The target was the large ribosomal subunit protein uL23 from Psittacicella, or possibly one domain of it. The binding site combined exposed strands and loops with the faces of neighbouring helices, and the starting binder was a helical miniprotein of 85 residues.

Target sequence: MSNNSRLQSAIKYTIFTEKAAKLQSEKGVLTFVVDKRTNKVELAQAVEAVLGVKVKSINILNVKGKTKYRGNRKGRRSDFKKAYITLPADANLNQIESAIE

Starting binder sequence: SDGEVAKMSKAQVRAQLKKLAKRVKKLGKKVAKKKTKKARKLAKRARLLRLHVRIQLKLKGQSARILRRQLRNMMRAFRKLKRAQ

The two are predicted to dock like this:
């Protein structure tokens, strides 16, 4: 069984909103939703395997799910864990794009 | 449309994401030819969007619901870039 499949399960999906895109273009920060059970060490390994570059830092935020309504009943969306991944200033987009190929 | 995406299988969504990556690359190249400050900013946004689409395609273990949501979000971002050019 490949260690890469275990590491890849740590990252659930990417976030590419206007705010997230601005963070990346201005500060070199990528934003992911990650598995609630992951820690910074596992996540760094997973991100480095996907991107092919070392990460500078990782900040994890637990996000409370938003309230929603289904007819008259009040409900709540699931909580999720968000990760802000700071890349080194010398990270090269060409290098990252080649690794993903 | 959103209705069509709601019916897609994982394989269908992944195929659409692959098509989107190509369309985003094309848009970025077209915009970059303009060589203005606005065009360079838009080309960078297109390159970043394409990067996120390709990261999403590389990730494994995603539910169909997550993949459909990602396709909708990334298509929306692409349409915004097209309108801004």
């Amino acid at each position: 069984m490949s260690n890469n499949s275990r590491l890849q399960s740590a990252i659930k999906y990417t976030i590419f909103t206007e705010k997230a895109a601005k963070l990346q273009s201005e500060k070199g920060v990528l934003t992911f939703v990650v598995d609630k059970r992951t820690n910074k060490v596992e996540l760094a390994q997973a991100v480095e395997a996907v991107l092919g570059v070392k990460v500078k830092s990782i900040n994890i935020l637990n996000v409370k799910g938003k309230t929603k309504y289904r007819g008259n009943r009040k409900g709540r969306r699931s909580d999720f864990k968000k990760a802000y991944i700071t890349l080194p200033a010398d990270a090269n987009l060409n290098q990252i794009e080649s690794a993903i190929e | 449309s959103d209705g069509e995406v709601a019916k897609m299988s994982k394989a269908q969504v992944r195929a659409q994401l692959k098509k989107l990556a190509k369309r985003v690359k094309k848009l970025g190249k077209k915009v970059a030819k303009k060589k203005t400050k606005k065009a360079r900013k838009l080309a960078k946004r297109a390159r970043l969007l394409r990067l996120h689409v390709r990261i999403q395609l590389k990730l494994k273990g995603q539910s169909a619901r997550i993949l459909r949501r990602q396709l909708r979000n990334m298509m929306r971002a692409f349409r915004k870039l097209k309108r801004a050019q």

The site ran from the target's Ile11 to Phe16 stretch, past Glu18, Ala21, Gln24 and Ser25, to a C-terminal helix bearing Leu93, Ile96, Glu97 and Ile100. The binder met it with its third and fourth helices and the loop between them. All structures and binding changes were computational predictions, not laboratory measurements. Each round mutated the best binder so far, termed the parent, and was judged against it.

The first round combined R47M, L48I and L59M. Arg47 had formed a salt bridge with target Glu97 and a hydrogen bond with Asn94, Leu48 had touched target Phe16, Gln24 and Ser25, and Leu59 had lain against target Ile11 and Tyr13. The prediction was reduced binding. The binder shifted, Met47 lacked arginine's polar bonds, and Ile48 left target Phe16; either loss could have contributed.

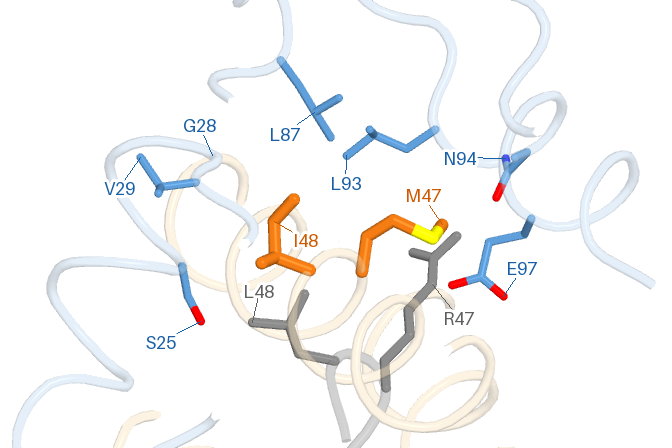
L48I and R47M near target Ser25, Gly28, Leu93 and Glu97, with old side chains gray, new ones orange and target residues blue. The close-ups each come from a single predicted structure, whose polar contacts are dashed; the text counts only contacts that most of the models share.

The next round introduced R45W, Q56S and M74F. Arg45 had paired with target Glu18, Gln56 had touched target Tyr13, and Met74 had grazed target Thr14. The mutations were expected to strengthen binding, and the variant became the parent. Trp45 and Phe74 both reached target Phe16, and binder His52 gained a hydrogen bond to target Thr14. Aromatic packing plausibly outweighed the lost salt bridge, although no mutation was isolated.

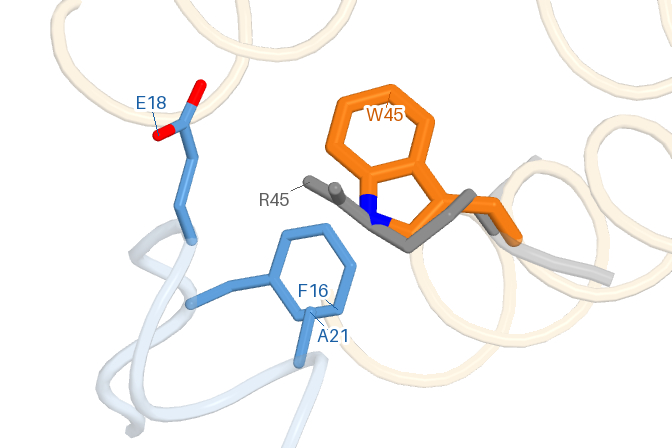
R45W with target Phe16, Glu18 and Ala21.

L49V and Q62Y altered a leucine resting on target Phe16 and a glutamine bonded to the backbone of target Lys12. The variant was predicted to lose much affinity. Both contacts survived, and Tyr62 added packing on target Tyr13. Binder Phe74 left target Thr14, but the contacts did not readily explain so large a fall.

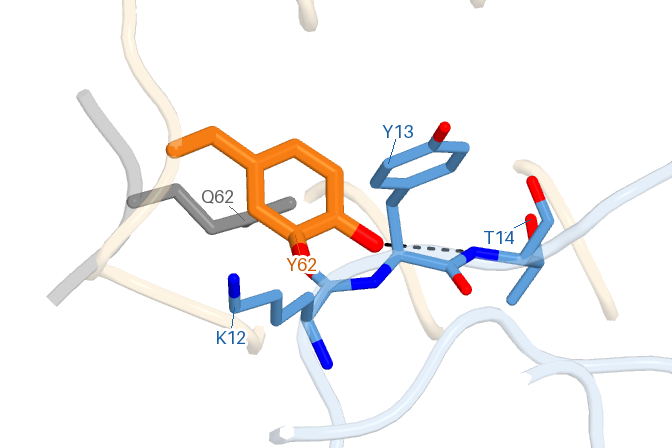
Q62Y with target Lys12, Tyr13 and Thr14.

R47E, R54E and R69N replaced arginines that had engaged the target at Glu97, at Ile100 and Glu101, and at Tyr13, respectively. The computed result was reduced binding. Glu47 and Asn69 made no stable contact, while Glu54 sat near target Glu97. Acidic side chains probably suited this acidic end of the target poorly.

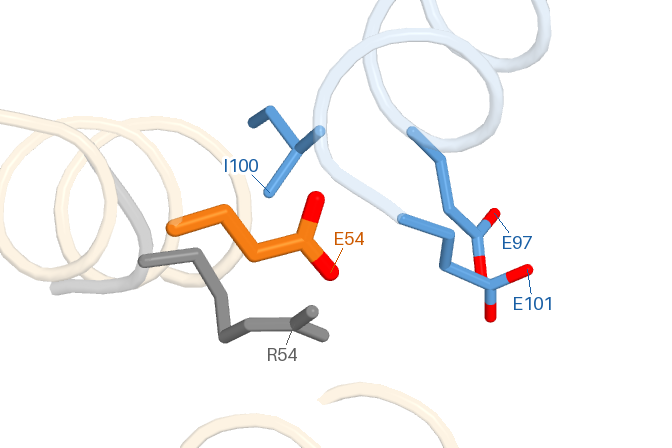
R54E with target Glu97, Ile100 and Glu101.

L51M alone changed a leucine nestled against target Ile96 and Ile100. It was expected to strengthen binding and was carried forward. Met51 touched the same residues, so any advantage presumably lay in how its flexible, unbranched chain fitted between them.

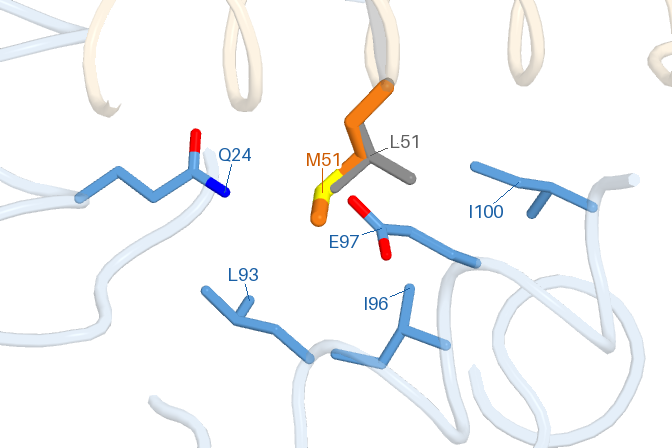
L51M with target Leu93, Ile96 and Ile100.

M51E then replaced that methionine, while F74W enlarged the ring lying on target Thr14 and Phe16. This variant was predicted to lose affinity. Glu51 bonded to target Gln24 but abandoned both isoleucines, Trp74 left target Thr14, and binder Arg47 lost contacts. A charge was probably a poor match for the hydrophobic patch.

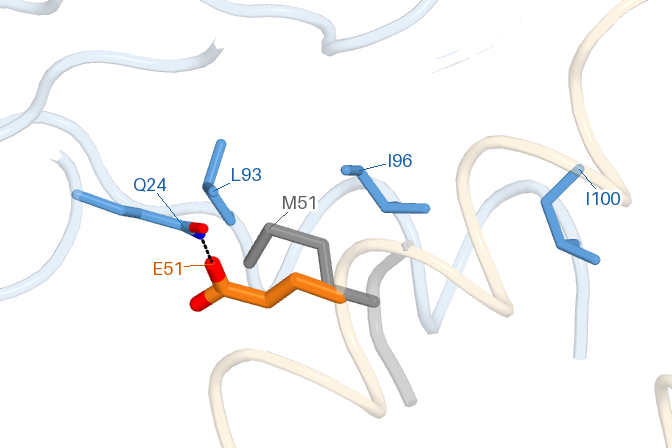
M51E with target Gln24, Leu93, Ile96 and Ile100.

R47H and F74Y revisited the arginine spanning target Leu93, Asn94 and Glu97, and the phenylalanine over target Thr14 and Phe16. The prediction was reduced binding. Tyr74 exchanged packing on target Thr14 for a hydrogen bond, and His47 had no lasting partner, perhaps being too short and too weakly charged to replace arginine.

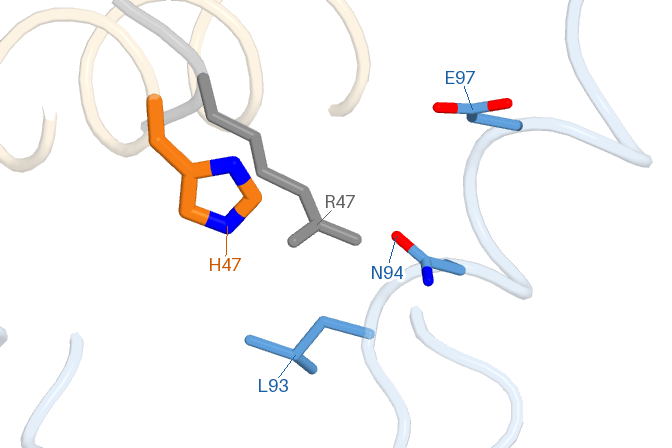
R47H with target Leu93, Asn94 and Glu97.

L48F, H52L and F74M changed three residues bordering target Phe16, of which His52 had also hydrogen-bonded to target Thr14 and Gln24. Together they were expected to weaken binding greatly. Phe48 spread to target Ala20, Ala21 and Leu30, but Leu52 could form neither bond and Met74 scarcely reached the target. The extra packing apparently could not offset these losses.

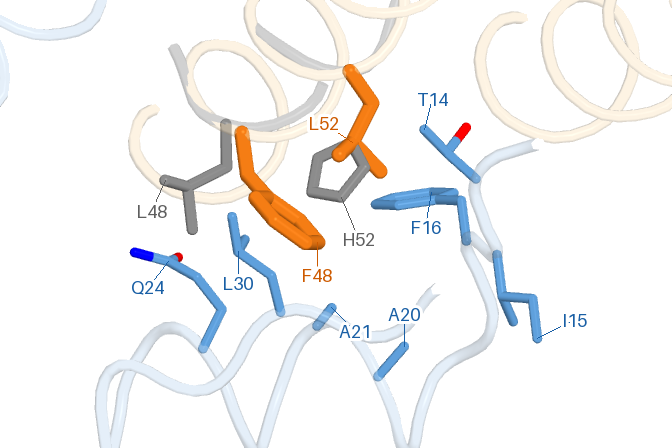
L48F and H52L with target Thr14, Phe16, Ala21, Gln24 and Leu30.

R54H, K58L and Q62I replaced residues bonded to the target backbone: Arg54 at Glu101, Lys58 at Val50 and Ala99, and Gln62 at Lys12. The variant was predicted to lose affinity. All these bonds disappeared, which may have been the cause, although His54 and Leu58 still touched target Ile100.

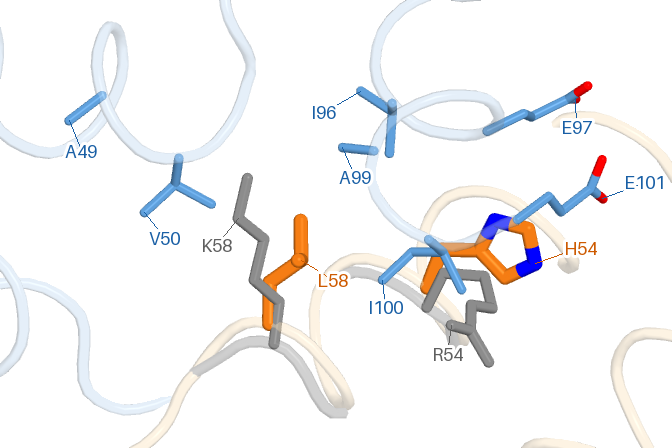
K58L and R54H with target Val50, Ala99, Ile100 and Glu101.

K60Q and R69I altered a lysine beside target Gln8 and an arginine bonded to target Tyr13. The computed effect on binding was negligible, and the parent was retained. Gln60 only brushed the target and Ile69 disengaged, suggesting that neither original contact was essential.

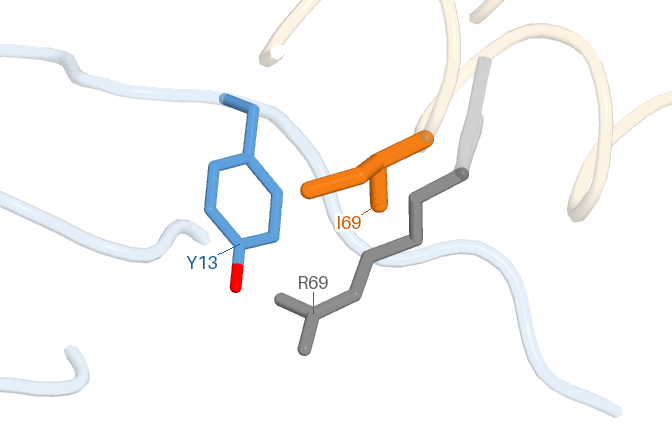
R69I with target Tyr13.

K44H, I66T and K80F changed residues touching target Ser25, Tyr13 and Glu18, respectively, the last through a salt bridge. They were expected to leave binding about unchanged and were not kept. His44 made only glancing contact, while Thr66 and Phe80 stayed against the same partners. The salt bridge therefore seemed dispensable.

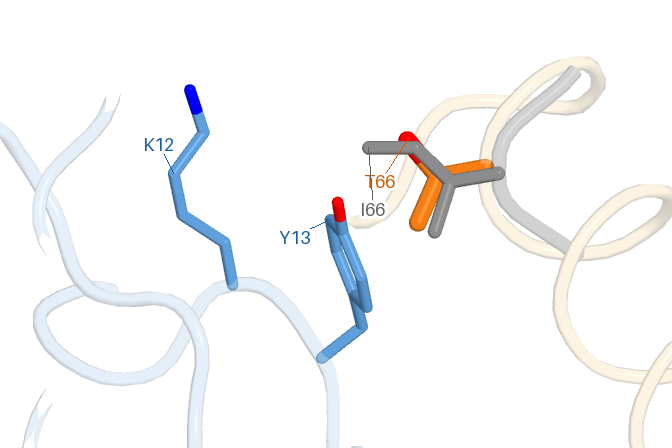
I66T with target Lys12 and Tyr13.

R47N, L59A and I66T shortened the side chains meeting target Glu97, Ile11 and Tyr13, respectively. The variant was predicted to lose much affinity. Asn47 bonded to the target backbone at Ala91 and Leu93, Ala59 hardly reached target Ile11, and the binder moved, drawing Met51 off the target's isoleucines. Since I66T had been tolerated before, the other two mutations were likelier causes.

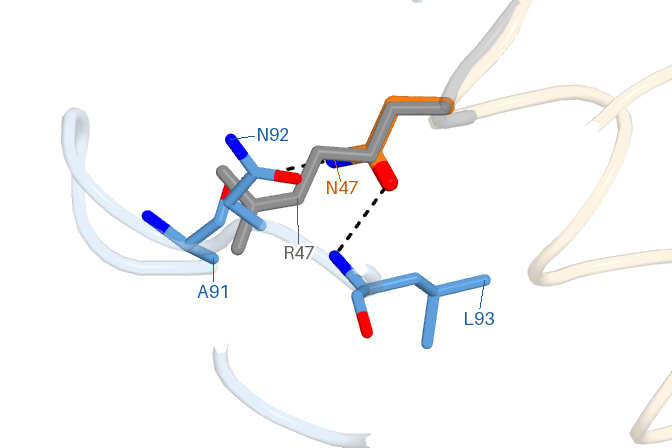
R47N with target Ala91, Asn92 and Leu93, the old binder being superimposed on the new pose.

K60Y alone replaced the lysine next to target Gln8. The prediction was essentially unaltered binding, so the parent stood. Tyr60 made the same contact, implying that this position needed no charge.

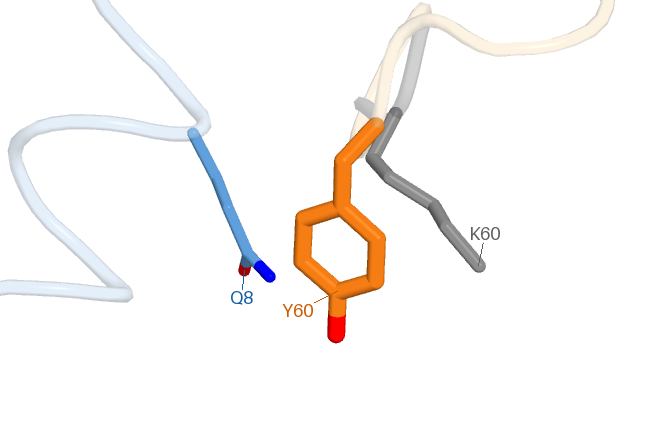
K60Y with target Gln8.

L59F, K60R and Q70L changed residues lying against target Ile11, Gln8 and Tyr13, respectively. They were expected to weaken binding. Leu70 kept its contact and Arg60 drew back. Phe59 reached further, to target Gln8 and Val50, while binder Lys58 lost its backbone bond to the latter. The larger ring may have crowded this corner.

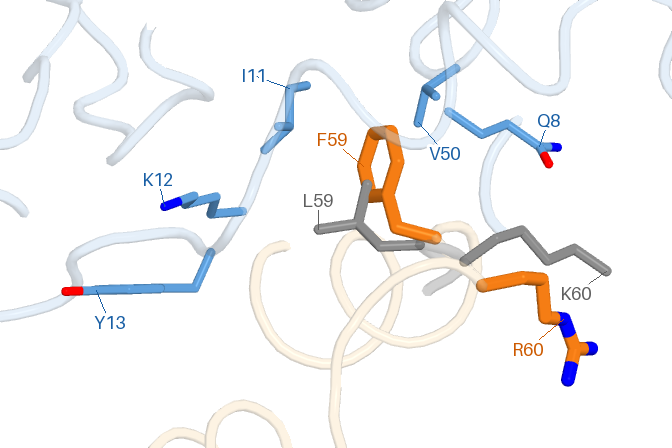
L59F and K60R with target Gln8, Ile11 and Val50.

K58L and K60L replaced the lysine bonded to the backbone of target Val50 and Ala99 and the lysine beside target Gln8. The variant was predicted to keep roughly the parent's affinity and was not adopted. Leu60 stayed on target Gln8, and Leu58 touched target Ile100 without the bonds. This pointed to R54H or Q62I as the costlier change when K58L had first appeared.

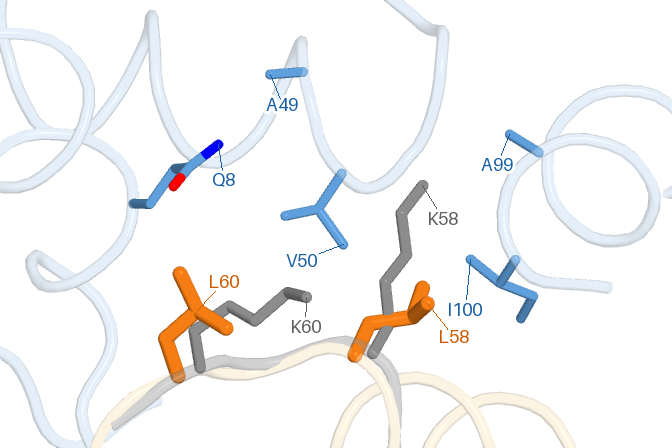
K58L and K60L with target Gln8, Val50, Ala99 and Ile100.

L48Y, Q62L and F74I altered two residues packed against target Phe16 and the glutamine bonded to the backbone of target Lys12. The computed result was sharply reduced binding. Tyr48 left target Phe16, Leu62 lost the bond, and Ile74 no longer covered target Thr14. The cost may have been shared among them.

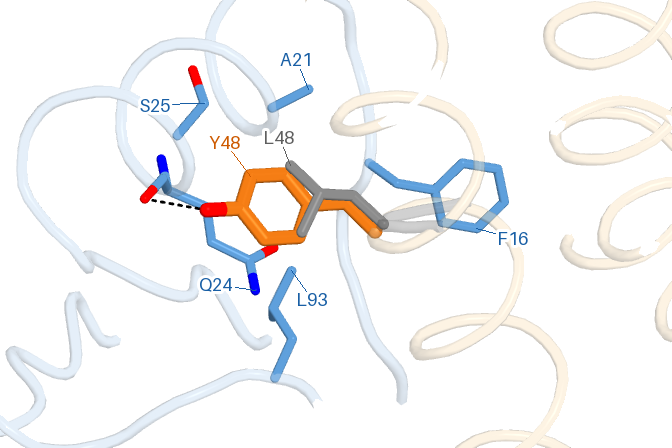
L48Y with target Phe16, Gln24, Ser25 and Leu93.

H52L was next made alone, removing the histidine bonded to target Thr14 and Gln24. It was expected to weaken binding greatly. Leu52 still packed against target Thr14 and Phe16, which implicated the missing hydrogen bonds. This mutation could also have accounted for much of the earlier loss alongside L48F and F74M.

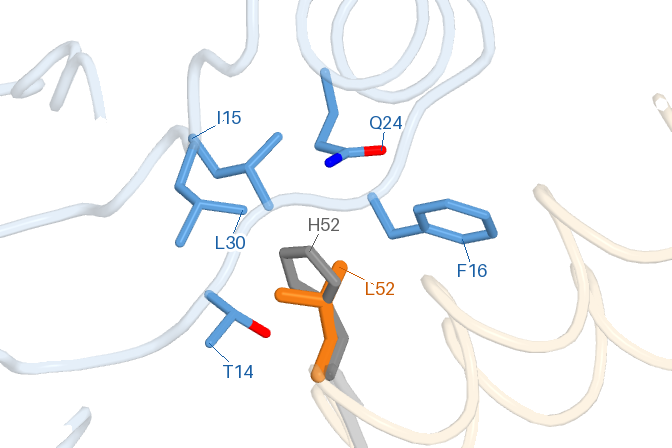
H52L with target Thr14, Phe16 and Gln24.

K44L and W45F replaced a lysine touching target Ser25 and a tryptophan covering target Phe16, Glu18 and Ala21. The variant was predicted to gain affinity and became the parent. Leu44 made only slight contact, Phe45 stayed on target Phe16 and Ala21, and binder Gln70 gained packing on target Thr14. The smaller ring may have fitted better, although the two mutations were not separated.

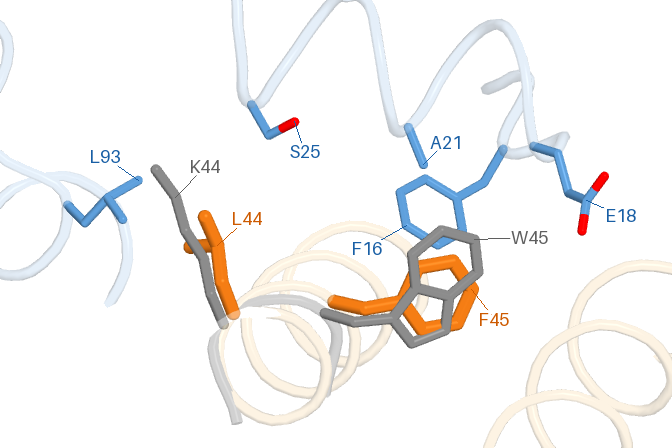
W45F and K44L with target Phe16, Glu18, Ala21 and Ser25.

This last variant was the best overall, carrying K44L, R45F, L51M, Q56S and M74F. Its interface was modelled with confidence, and its predicted binding was far better than that of the starting design.

Final binder sequence: SDGEVAKMSKAQVRAQLKKLAKRVKKLGKKVAKKKTKKARKLALFARLLRMHVRISLKLKGQSARILRRQLRNFMRAFRKLKRAQ

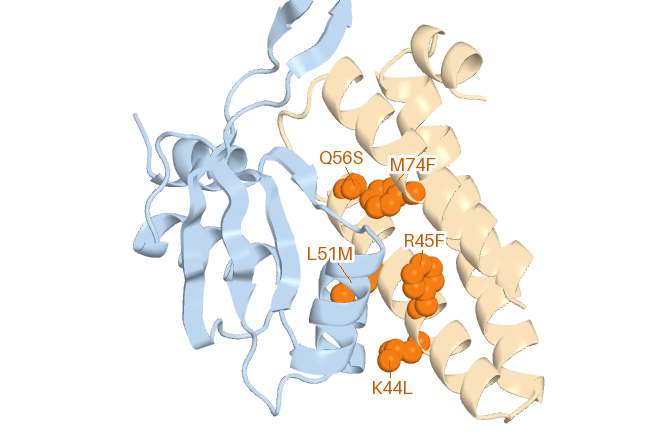
The final complex, with the target pale blue, the binder pale orange and side chains differing from the start shown as orange spheres.

Overall, the predictions favored a binder that covered two hydrophobic patches and satisfied the polar groups beside them. Around target Thr14, Phe16 and Ala21, they favored phenylalanines at binder positions 45 and 74, leucine at 48 and, most clearly, a hydrogen-bonding histidine at 52. Against target Ile96 and Ile100 they preferred methionine at 51, flanked by arginines at 47 and 54 facing the acidic C-terminus. Binder Leu59 and Gln62 also appeared worth keeping, although, like the arginines and Leu48, they were changed only in combination. Binder positions 58, 60, 66, 69 and 80 tolerated substitution. The changes disfavored were acidic residues facing the target's C-terminal helix, shorter side chains at 47, and the exchange of the hydrogen bonds of binder His52 for hydrophobic contact alone.